# Fitting a minibinder to a Helicobacter pylori methyltransferase

This site on the adenine-specific DNA methyltransferase of Helicobacter pylori poses a mixed chemical problem. Aromatic and aliphatic side chains lie among acidic residues and polar backbone groups, so a binder must cover greasy surface without stranding groups that need hydrogen bonds. All structures and binding effects described here are computed, and none has been measured.

Target sequence: MPQLNKLFPNNINQFIEPFVGGGSVFLNTKAKRYLANDIDTNIINLHKTLSKFNTCELFDELSKIIIHYGLSFSFKGITAPDELKKQYIKTYYAKYNKIAYEKLRADFNSNQNNMLYLYLLLIYGFNHMIRFNSKGLFNLPVGNVDFNENVYNALKNYLDFMQQNTIIFHNNDYIDFLNHTTYLKDDYVYFDPPYLISNSEYNKLWDSDNEIA

Starting 72-residue minibinder: MARVRSRDGKPQDIVAAPRNPDIRVTGRYYRRDGFNYAVFEWILGRRVLTITLRYDARTFKLKVVERRRRRR

Backbone model:
Amino acid sequence: MPQLNKLFPNNINQFIEPFVGGGSVFLNTKAKRYLANDIDTNIINLHKTLSKFNTCELFDELSKIIIHYGLSFSFKGITAPDELKKQYIKTYYAKYNKIAYEKLRADFNSNQNNMLYLYLLLIYGFNHMIRFNSKGLFNLPVGNVDFNENVYNALKNYLDFMQQNTIIFHNNDYIDFLNHTTYLKDDYVYFDPPYLISNSEYNKLWDSDNEIA
Amino acid sequence: MARVRSRDGKPQDIVAAPRNPDIRVTGRYYRRDGFNYAVFEWILGRRVLTITLRYDARTFKLKVVERRRRRR
Repeated sequence: MPQLNKLFPNNINQFIEPFVGGGSVFLNTKAKRYLANDIDTNIINLHKTLSKFNTCELFDELSKIIIHYGLSFSFKGITAPDELKKQYIKTYYAKYNKIAYEKLRADFNSNQNNMLYLYLLLIYGFNHMIRFNSKGLFNLPVGNVDFNENVYNALKNYLDFMQQNTIIFHNNDYIDFLNHTTYLKDDYVYFDPPYLISNSEYNKLWDSDNEIA
Repeated sequence: MARVRSRDGKPQDIVAAPRNPDIRVTGRYYRRDGFNYAVFEWILGRRVLTITLRYDARTFKLKVVERRRRRR
């Protein structure tokens, strides 16, 4: 049993997340209703876009994009050649996908409203992260994973959860979100602010007064 | 992980369990002037974030009433 299951009772009225991120926490809870907030507009738009599909519809659309760019597609048996796997035992996905991924990234950066492109950049990208530079461009390099069975099963689980539950997304600063939230009996807040552990720009703001490193 | 308990049932429902194991969290509860307060501290190395939440049981509003960043 994951530690998160022990933290949350079975009788939650509203499960409230001021920093929802990828949604891994609420997906492992049971509540009548979910309030999910994040200040990152791309995170929230990604959730809203993906949740409009059923699994078959979304998989079909993602498949078209994966095939169009010539990315590897392990779920459909389209993998790197055996020679490349032999030469680059743990990095062959990155080697195989580099050019296709860079084209996908460039096309996304030309029109950043395409959330399916952003999702694939997240899947195929380094560390499965979403990061934009100071000029507003997605800038993570290619990673060593492709669309495989584990990715498909995670997507199916996510979309099944979204169909079976009521999730309301907000795109606010957490202070504004909390200040406008009514907190009733059996409501539960999961409070995990990211400020201390990530985001080099955020770390700069923390360190601007006297930081040496 | 920190869990704050409220006699009105509210701060016990706030869980500060950071996904990063290097972050340590402490929490405390107090009651003042008819409001319930939950104070959380997140600690990573020398950096500390303190956030205080106030719950008003008459209006059912939960508000952030203090945020403080410091180095130790």

Edited residues always belong to the binder.

## 1. V48->A + L49->V + K61->T

On strand 5, V48 has no lasting contact and L49 rests on target P193 and L196. K61, on strand 6, hydrogen-bonds to target T182. Are these edits expected to increase affinity?

No; little change is expected, and the starting design stays. V49 loses the leucine's packing, T61 only grazes the target, and A48 remains free. The lost contacts seem to count for little in this pose.

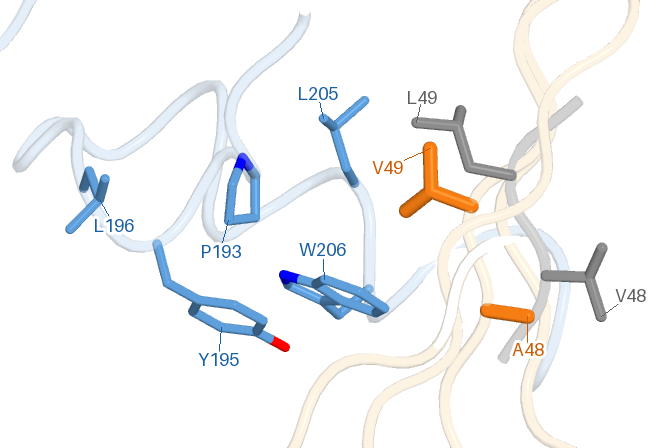
L49->V + V48->A near target P193 and L196, with old side chains gray, new ones orange and target residues blue. Only one of the repeated predictions is pictured each time, with dashes for its possible hydrogen bonds; the text counts only contacts that most of the models share.

## 2. D13->F

D13, on strand 2, lies against target Y188 and pairs its backbone with target V189. Does the edit compromise predicted recognition?

No, predicted recognition improves, and the edit is kept. The pose shifts, F13 settles on target V189 and F191, and binder F40 also reaches F191. A phenyl ring plausibly suits this nonpolar patch better than a carboxylate, which is costly to strip of water.

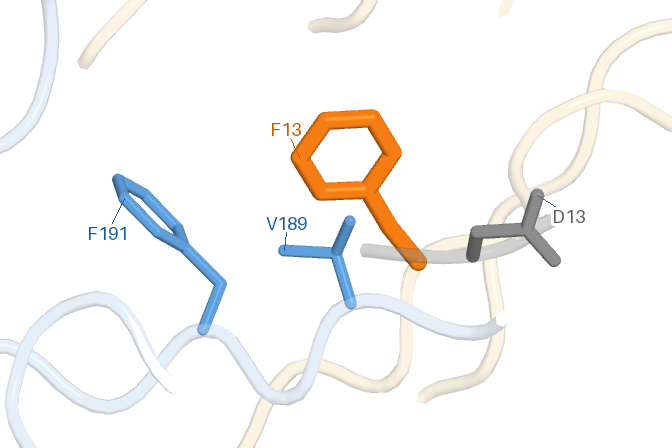
D13->F beside target V189 and F191, with the old binder laid onto the new pose.

## 3. Q12->N + R69->F

Q12, on strand 2, hydrogen-bonds to target D187, Y188 and V189, while R69, on strand 6, leans on target W206. Going by the predictions, would I regret ordering this candidate?

No, modelled binding improves, and both edits carry forward. N12 merely brushes target Y188, but F69 lies against target Y195 and L196. The new hydrophobic packing may outweigh the lost hydrogen bonds, though neither edit is tested alone.

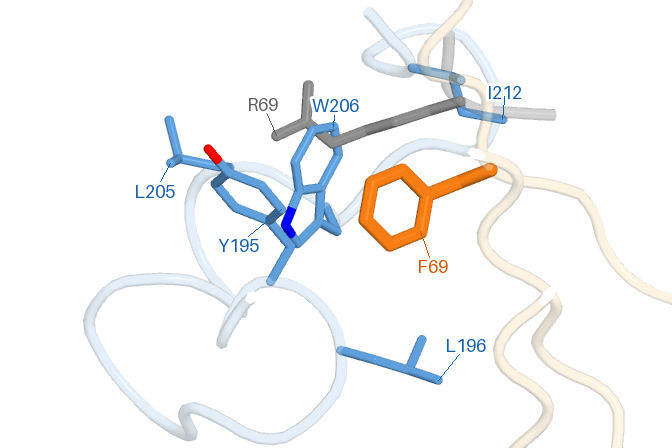
R69->F among target Y195, L196 and W206.

## 4. F13->Y + V15->I + F69->R

F13 now touches target Y183 and V189, its strand neighbour V15 meets target L7 and F8, and F69 covers target Y195 and L196. Do these edits give better computed affinity than the best design so far has?

No, computed affinity is far poorer, and they are dropped. In a shifted pose, Y13 meets target Y188, I15 meets target F8 and Y190, and R69 returns to target W206. Losing the ring at 69 is one plausible cause among the three.

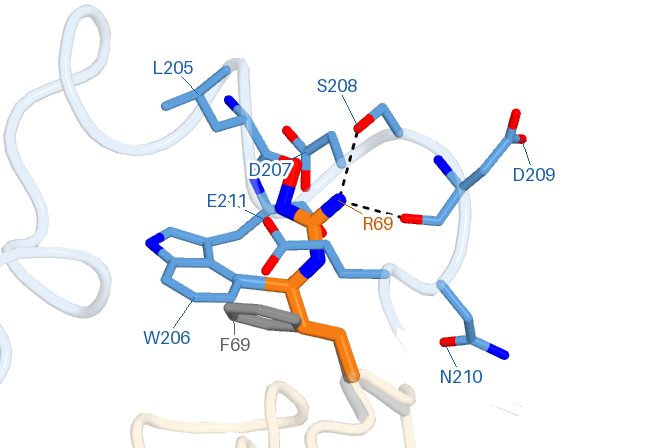
F69->R near target L205 and W206, with the old binder laid onto the new pose.

## 5. E66->R + R67->E

On strand 6, E66 has no stable partner and R67 only skims target Y195. True or false: this candidate is predicted to bind less tightly than the best design so far.

False; it is predicted to bind more tightly, and the swap is kept. The pose shifts, and R66 forms a salt bridge with target D209. E67 hydrogen-bonds to target Y174 and pairs its backbone with target N210. The gain may come from seating strand 6 against the target's strand, and need not come from the salt bridge.

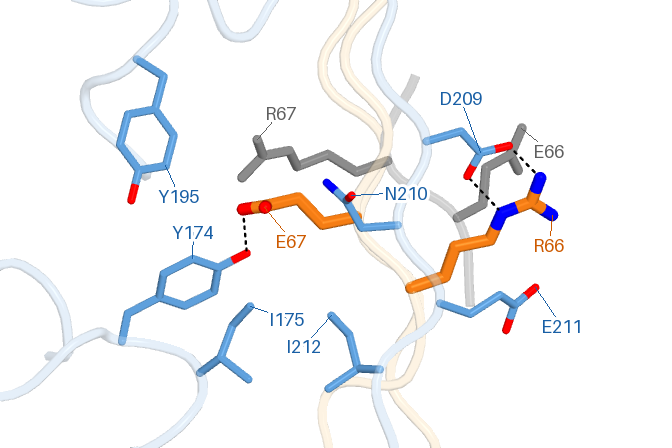
E66->R + R67->E beside target Y174, D209 and N210.

## 6. F13->Y + W42->F + R66->E + E67->R

F13 pairs with the backbone of target V189, and W42, on strand 4, spans target F191, P193 and L196. R66 and E67 hold target D209, Y174 and N210. Is an increase in affinity expected from these edits?

No; a large decrease is expected, and the candidate is discarded. Its pose is too uncertain for contacts to explain the result. Undoing the previous swap may contribute, but so may either aromatic edit.

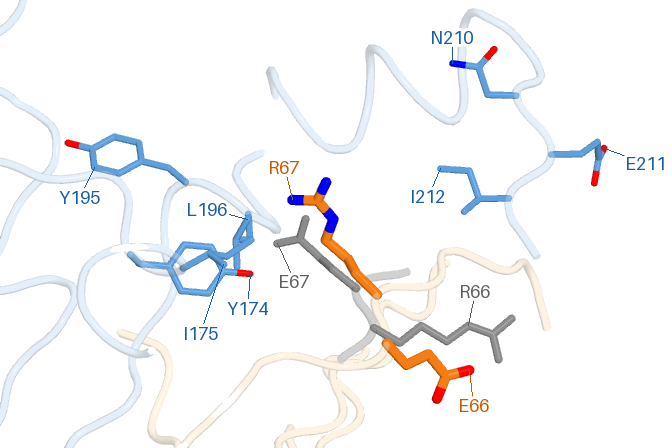
R66->E + E67->R near target Y174, N210 and E211.

## 7. I23->V + Y55->F + K61->R

Loop residue I23 touches target L196 and I197, while Y55 on strand 5 and K61 on strand 6 now lack steady partners. Do the edits compromise modelled recognition?

No, modelled recognition improves, and all three are kept. V23 retains only target L196, F55 stays free, and R61 grazes target N179. These contacts hardly explain the gain, which may be indirect: binder F13 regains its packing against target Y183 and V189.

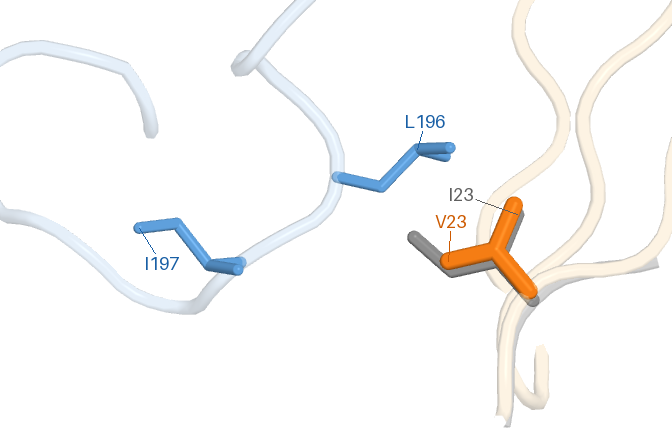
I23->V beside target L196 and I197.

## 8. N20->L

N20 sits in a loop, just within reach of target I197. Is this an edit I'd regret ordering, judged by predicted binding?

Probably; predicted binding gets worse, so N20 stays. L20 finds target P194, but strand 2 rearranges: binder F13 loses its backbone pairing with target V189, and binder I14 leaves target F191. In this setting, the rearrangement may cost more than the leucine contact returns.

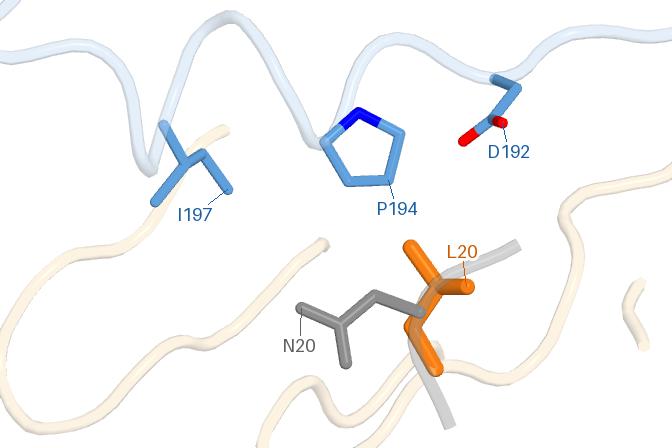
N20->L near target D192, P194 and I197.

## 9. V15->I + W42->F + E67->R + F69->R

V15 pairs with target V189 and F191, and W42 covers target F191, P193 and L196. E67 bonds to target Y174 and N210, while F69 nestles among target Y195, L205 and W206. Does this candidate have better computed affinity than the best design so far?

No, its computed affinity is much poorer, and it is set aside. F42 keeps the tryptophan's partners, but the pose shifts and I15, R67 and R69 all lack their predecessors' backbone pairing. R69 gains a salt bridge to target D209, apparently too little to offset the disruption of both strands.

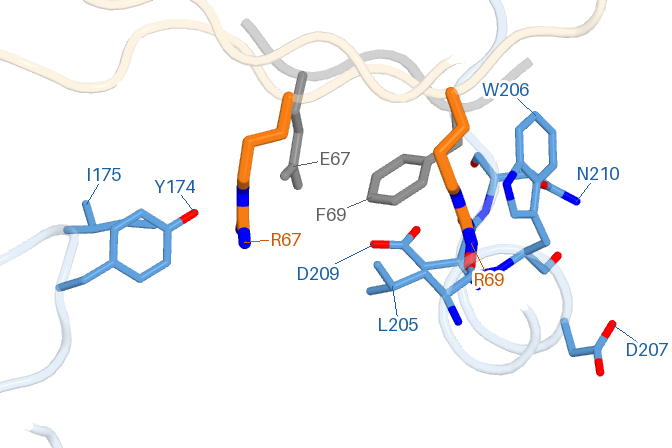
E67->R + F69->R near target I175, W206 and D209, with the old binder laid onto the new pose.

## 10. R5->A + V65->A + E67->A + F69->I

Loop residue R5 brushes target K185. Along strand 6, V65 pairs with target I212, E67 with target N210, and F69 with target D207 and S208. True or false: this candidate is modelled to bind less tightly than the best design so far.

True, modelled binding weakens, and the edits are dropped. The pose shifts, A67 scarcely reaches target Y174, and the other new residues make no lasting contact. Alanine favors strands less than valine does, and isoleucine lacks a flat ring, so both pairing and packing may suffer.

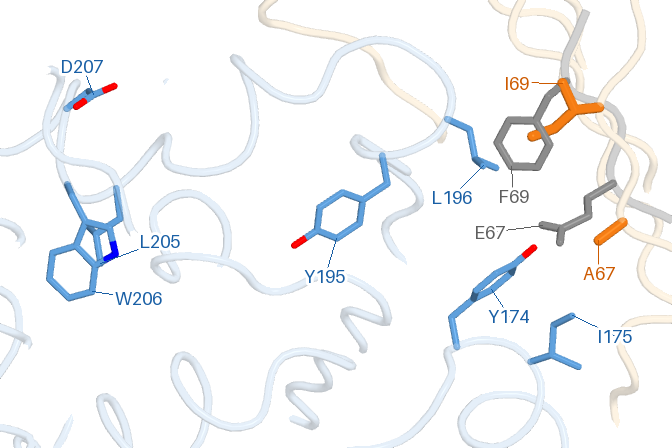
E67->A + F69->I near target Y174, Y195 and W206.

## 11. R3->I + N20->L + L44->R + F60->R

R3 on strand 1, N20 in its loop and F60 on strand 6 lightly touch target K185, I197 and Y183, respectively. L44, on strand 4, rests on target L196. Are these edits expected to raise affinity?

Yes, an increase is expected, and all four carry forward. R60 hydrogen-bonds to the backbone of target Y183 and lies along Y183 and L184. R44 bonds to the backbone of target L196, while I3 makes only glancing contact. Arginine may suit these target loops because it can both pack and donate hydrogen bonds. L20, unfavorable alone, now covers target L196 and I197, so its effect may depend on the accompanying edits.

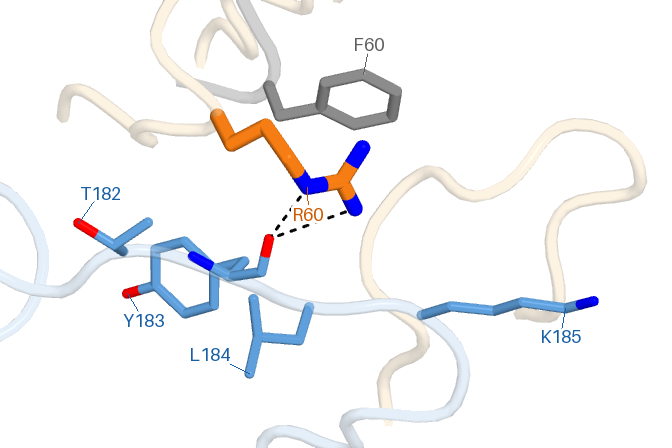
F60->R beside target Y183 and L184.

## 12. M1->V + I3->Y + N12->Q + R66->L

Terminal M1 lies on target L7 and F8, and I3 skims target L7 and Y188. N12 now pairs with target D187 and V189, and R66 bridges to target D209. Do these edits compromise predicted recognition?

Yes, predicted recognition suffers, and none is kept. V1 and L66 have no stable partners, Y3 grazes target L7, and Q12 loses the backbone pairing. Contact thins near both ends of the binder, which plausibly explains the decline without singling out one edit.

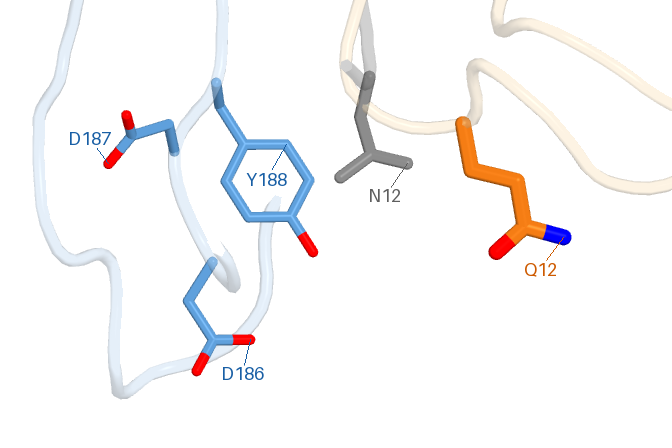
N12->Q near target D186, D187 and Y188.

## 13. R66->E

Besides its salt bridge to target D209, R66 lies against target E211. Would the binding prediction make me regret ordering this charge reversal?

Not really; predicted binding is about unchanged, and R66 stays. E66 makes no steady contact, and binder V65 and E67 lose their backbone pairing. The contacts do not explain this tolerance. It suggests that the salt bridge is dispensable and that candidate 5 owes more to E67.

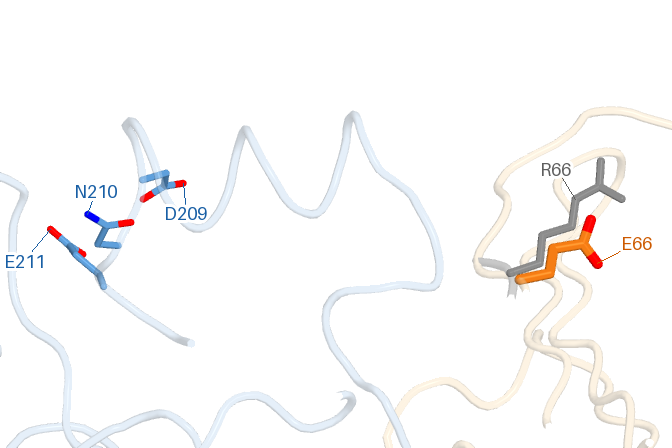
R66->E beside target D209, N210 and E211.

## 14. A16->Y + R47->M + R61->E

A16, on strand 2, touches target Y190 and pairs with target F191. R47, on strand 5, hydrogen-bonds to target N203 and leans on target W206, while R61 skims target N179 through Y183. Do the edits give better modelled affinity than the best design so far has?

No, modelled affinity falls sharply, and they are rejected. Y16 adds contact with target L4, but M47 loses the hydrogen bond and E61 has no steady partner. Crowding at 16, the missing bond or reduced positive charge near an acidic site could each contribute.

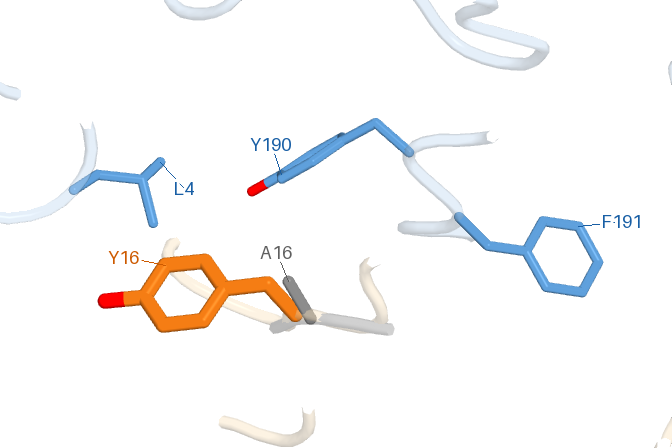
A16->Y among target L4, Y190 and F191.

## 15. F40->L + R44->K + L49->H

On strand 4, F40 touches target F191 and R44 bonds to the backbone of target L196. L49, on strand 5, covers target P193 and Y195. True or false: this candidate is predicted to bind less tightly than the best design so far.

True, predicted binding is far weaker, and the edits are dropped. L40 and H49 keep the same partners, while K44 loses the hydrogen bond. A polar histidine on a nonpolar patch and a smaller side chain at 40 may add to that cost, though the effects cannot be separated.

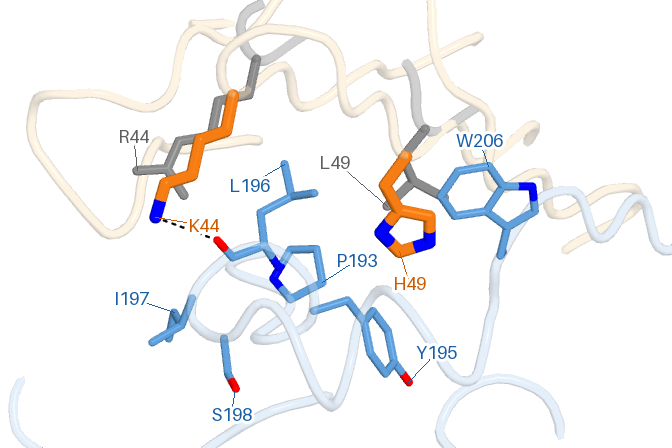
R44->K + L49->H near target P193, Y195 and L196.

## What the predictions favor

Candidate 11 is the best overall, with far better predicted binding than the start. It also carries the edits of candidates 2, 3, 5 and 7.

Final sequence: MAIVRSRDGKPNFIVAAPRLPDVRVTGRYYRRDGFNYAVFEWIRGRRVLTITLRFDARTRRLKVVRERFRRR

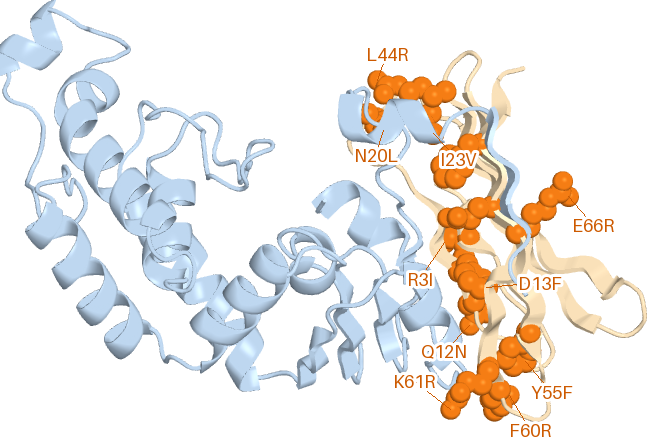
The final complex, with the target pale blue, the binder pale orange and side chains that differ from the start as orange spheres.

The predictions favor a binder that pairs with two target strands. Binder N12, I14 and A16 follow target D187 to F191, while binder V65, E67 and F69 follow target D207 to I212. Nonpolar side chains carry the central packing, with binder F40, W42, L49 and I51 covering target F191, P193 and their neighbours.

Phenylalanine over aspartate at binder position 13 is the one gain isolated by a single edit. Grouped edits support phenylalanine at 69 against target Y195, L205 and W206, glutamate at 67 toward target Y174, and arginines at 44 and 60 reaching the target's loop backbone. The charge at 66 appears to matter little.

The predictions argue against arginine at 67 or 69, trimming several strand 6 side chains together, and adding a hydrophobic contact at the expense of the existing strand pairing. More tentatively, they also disfavor bulk at 16 and a polar residue at 49.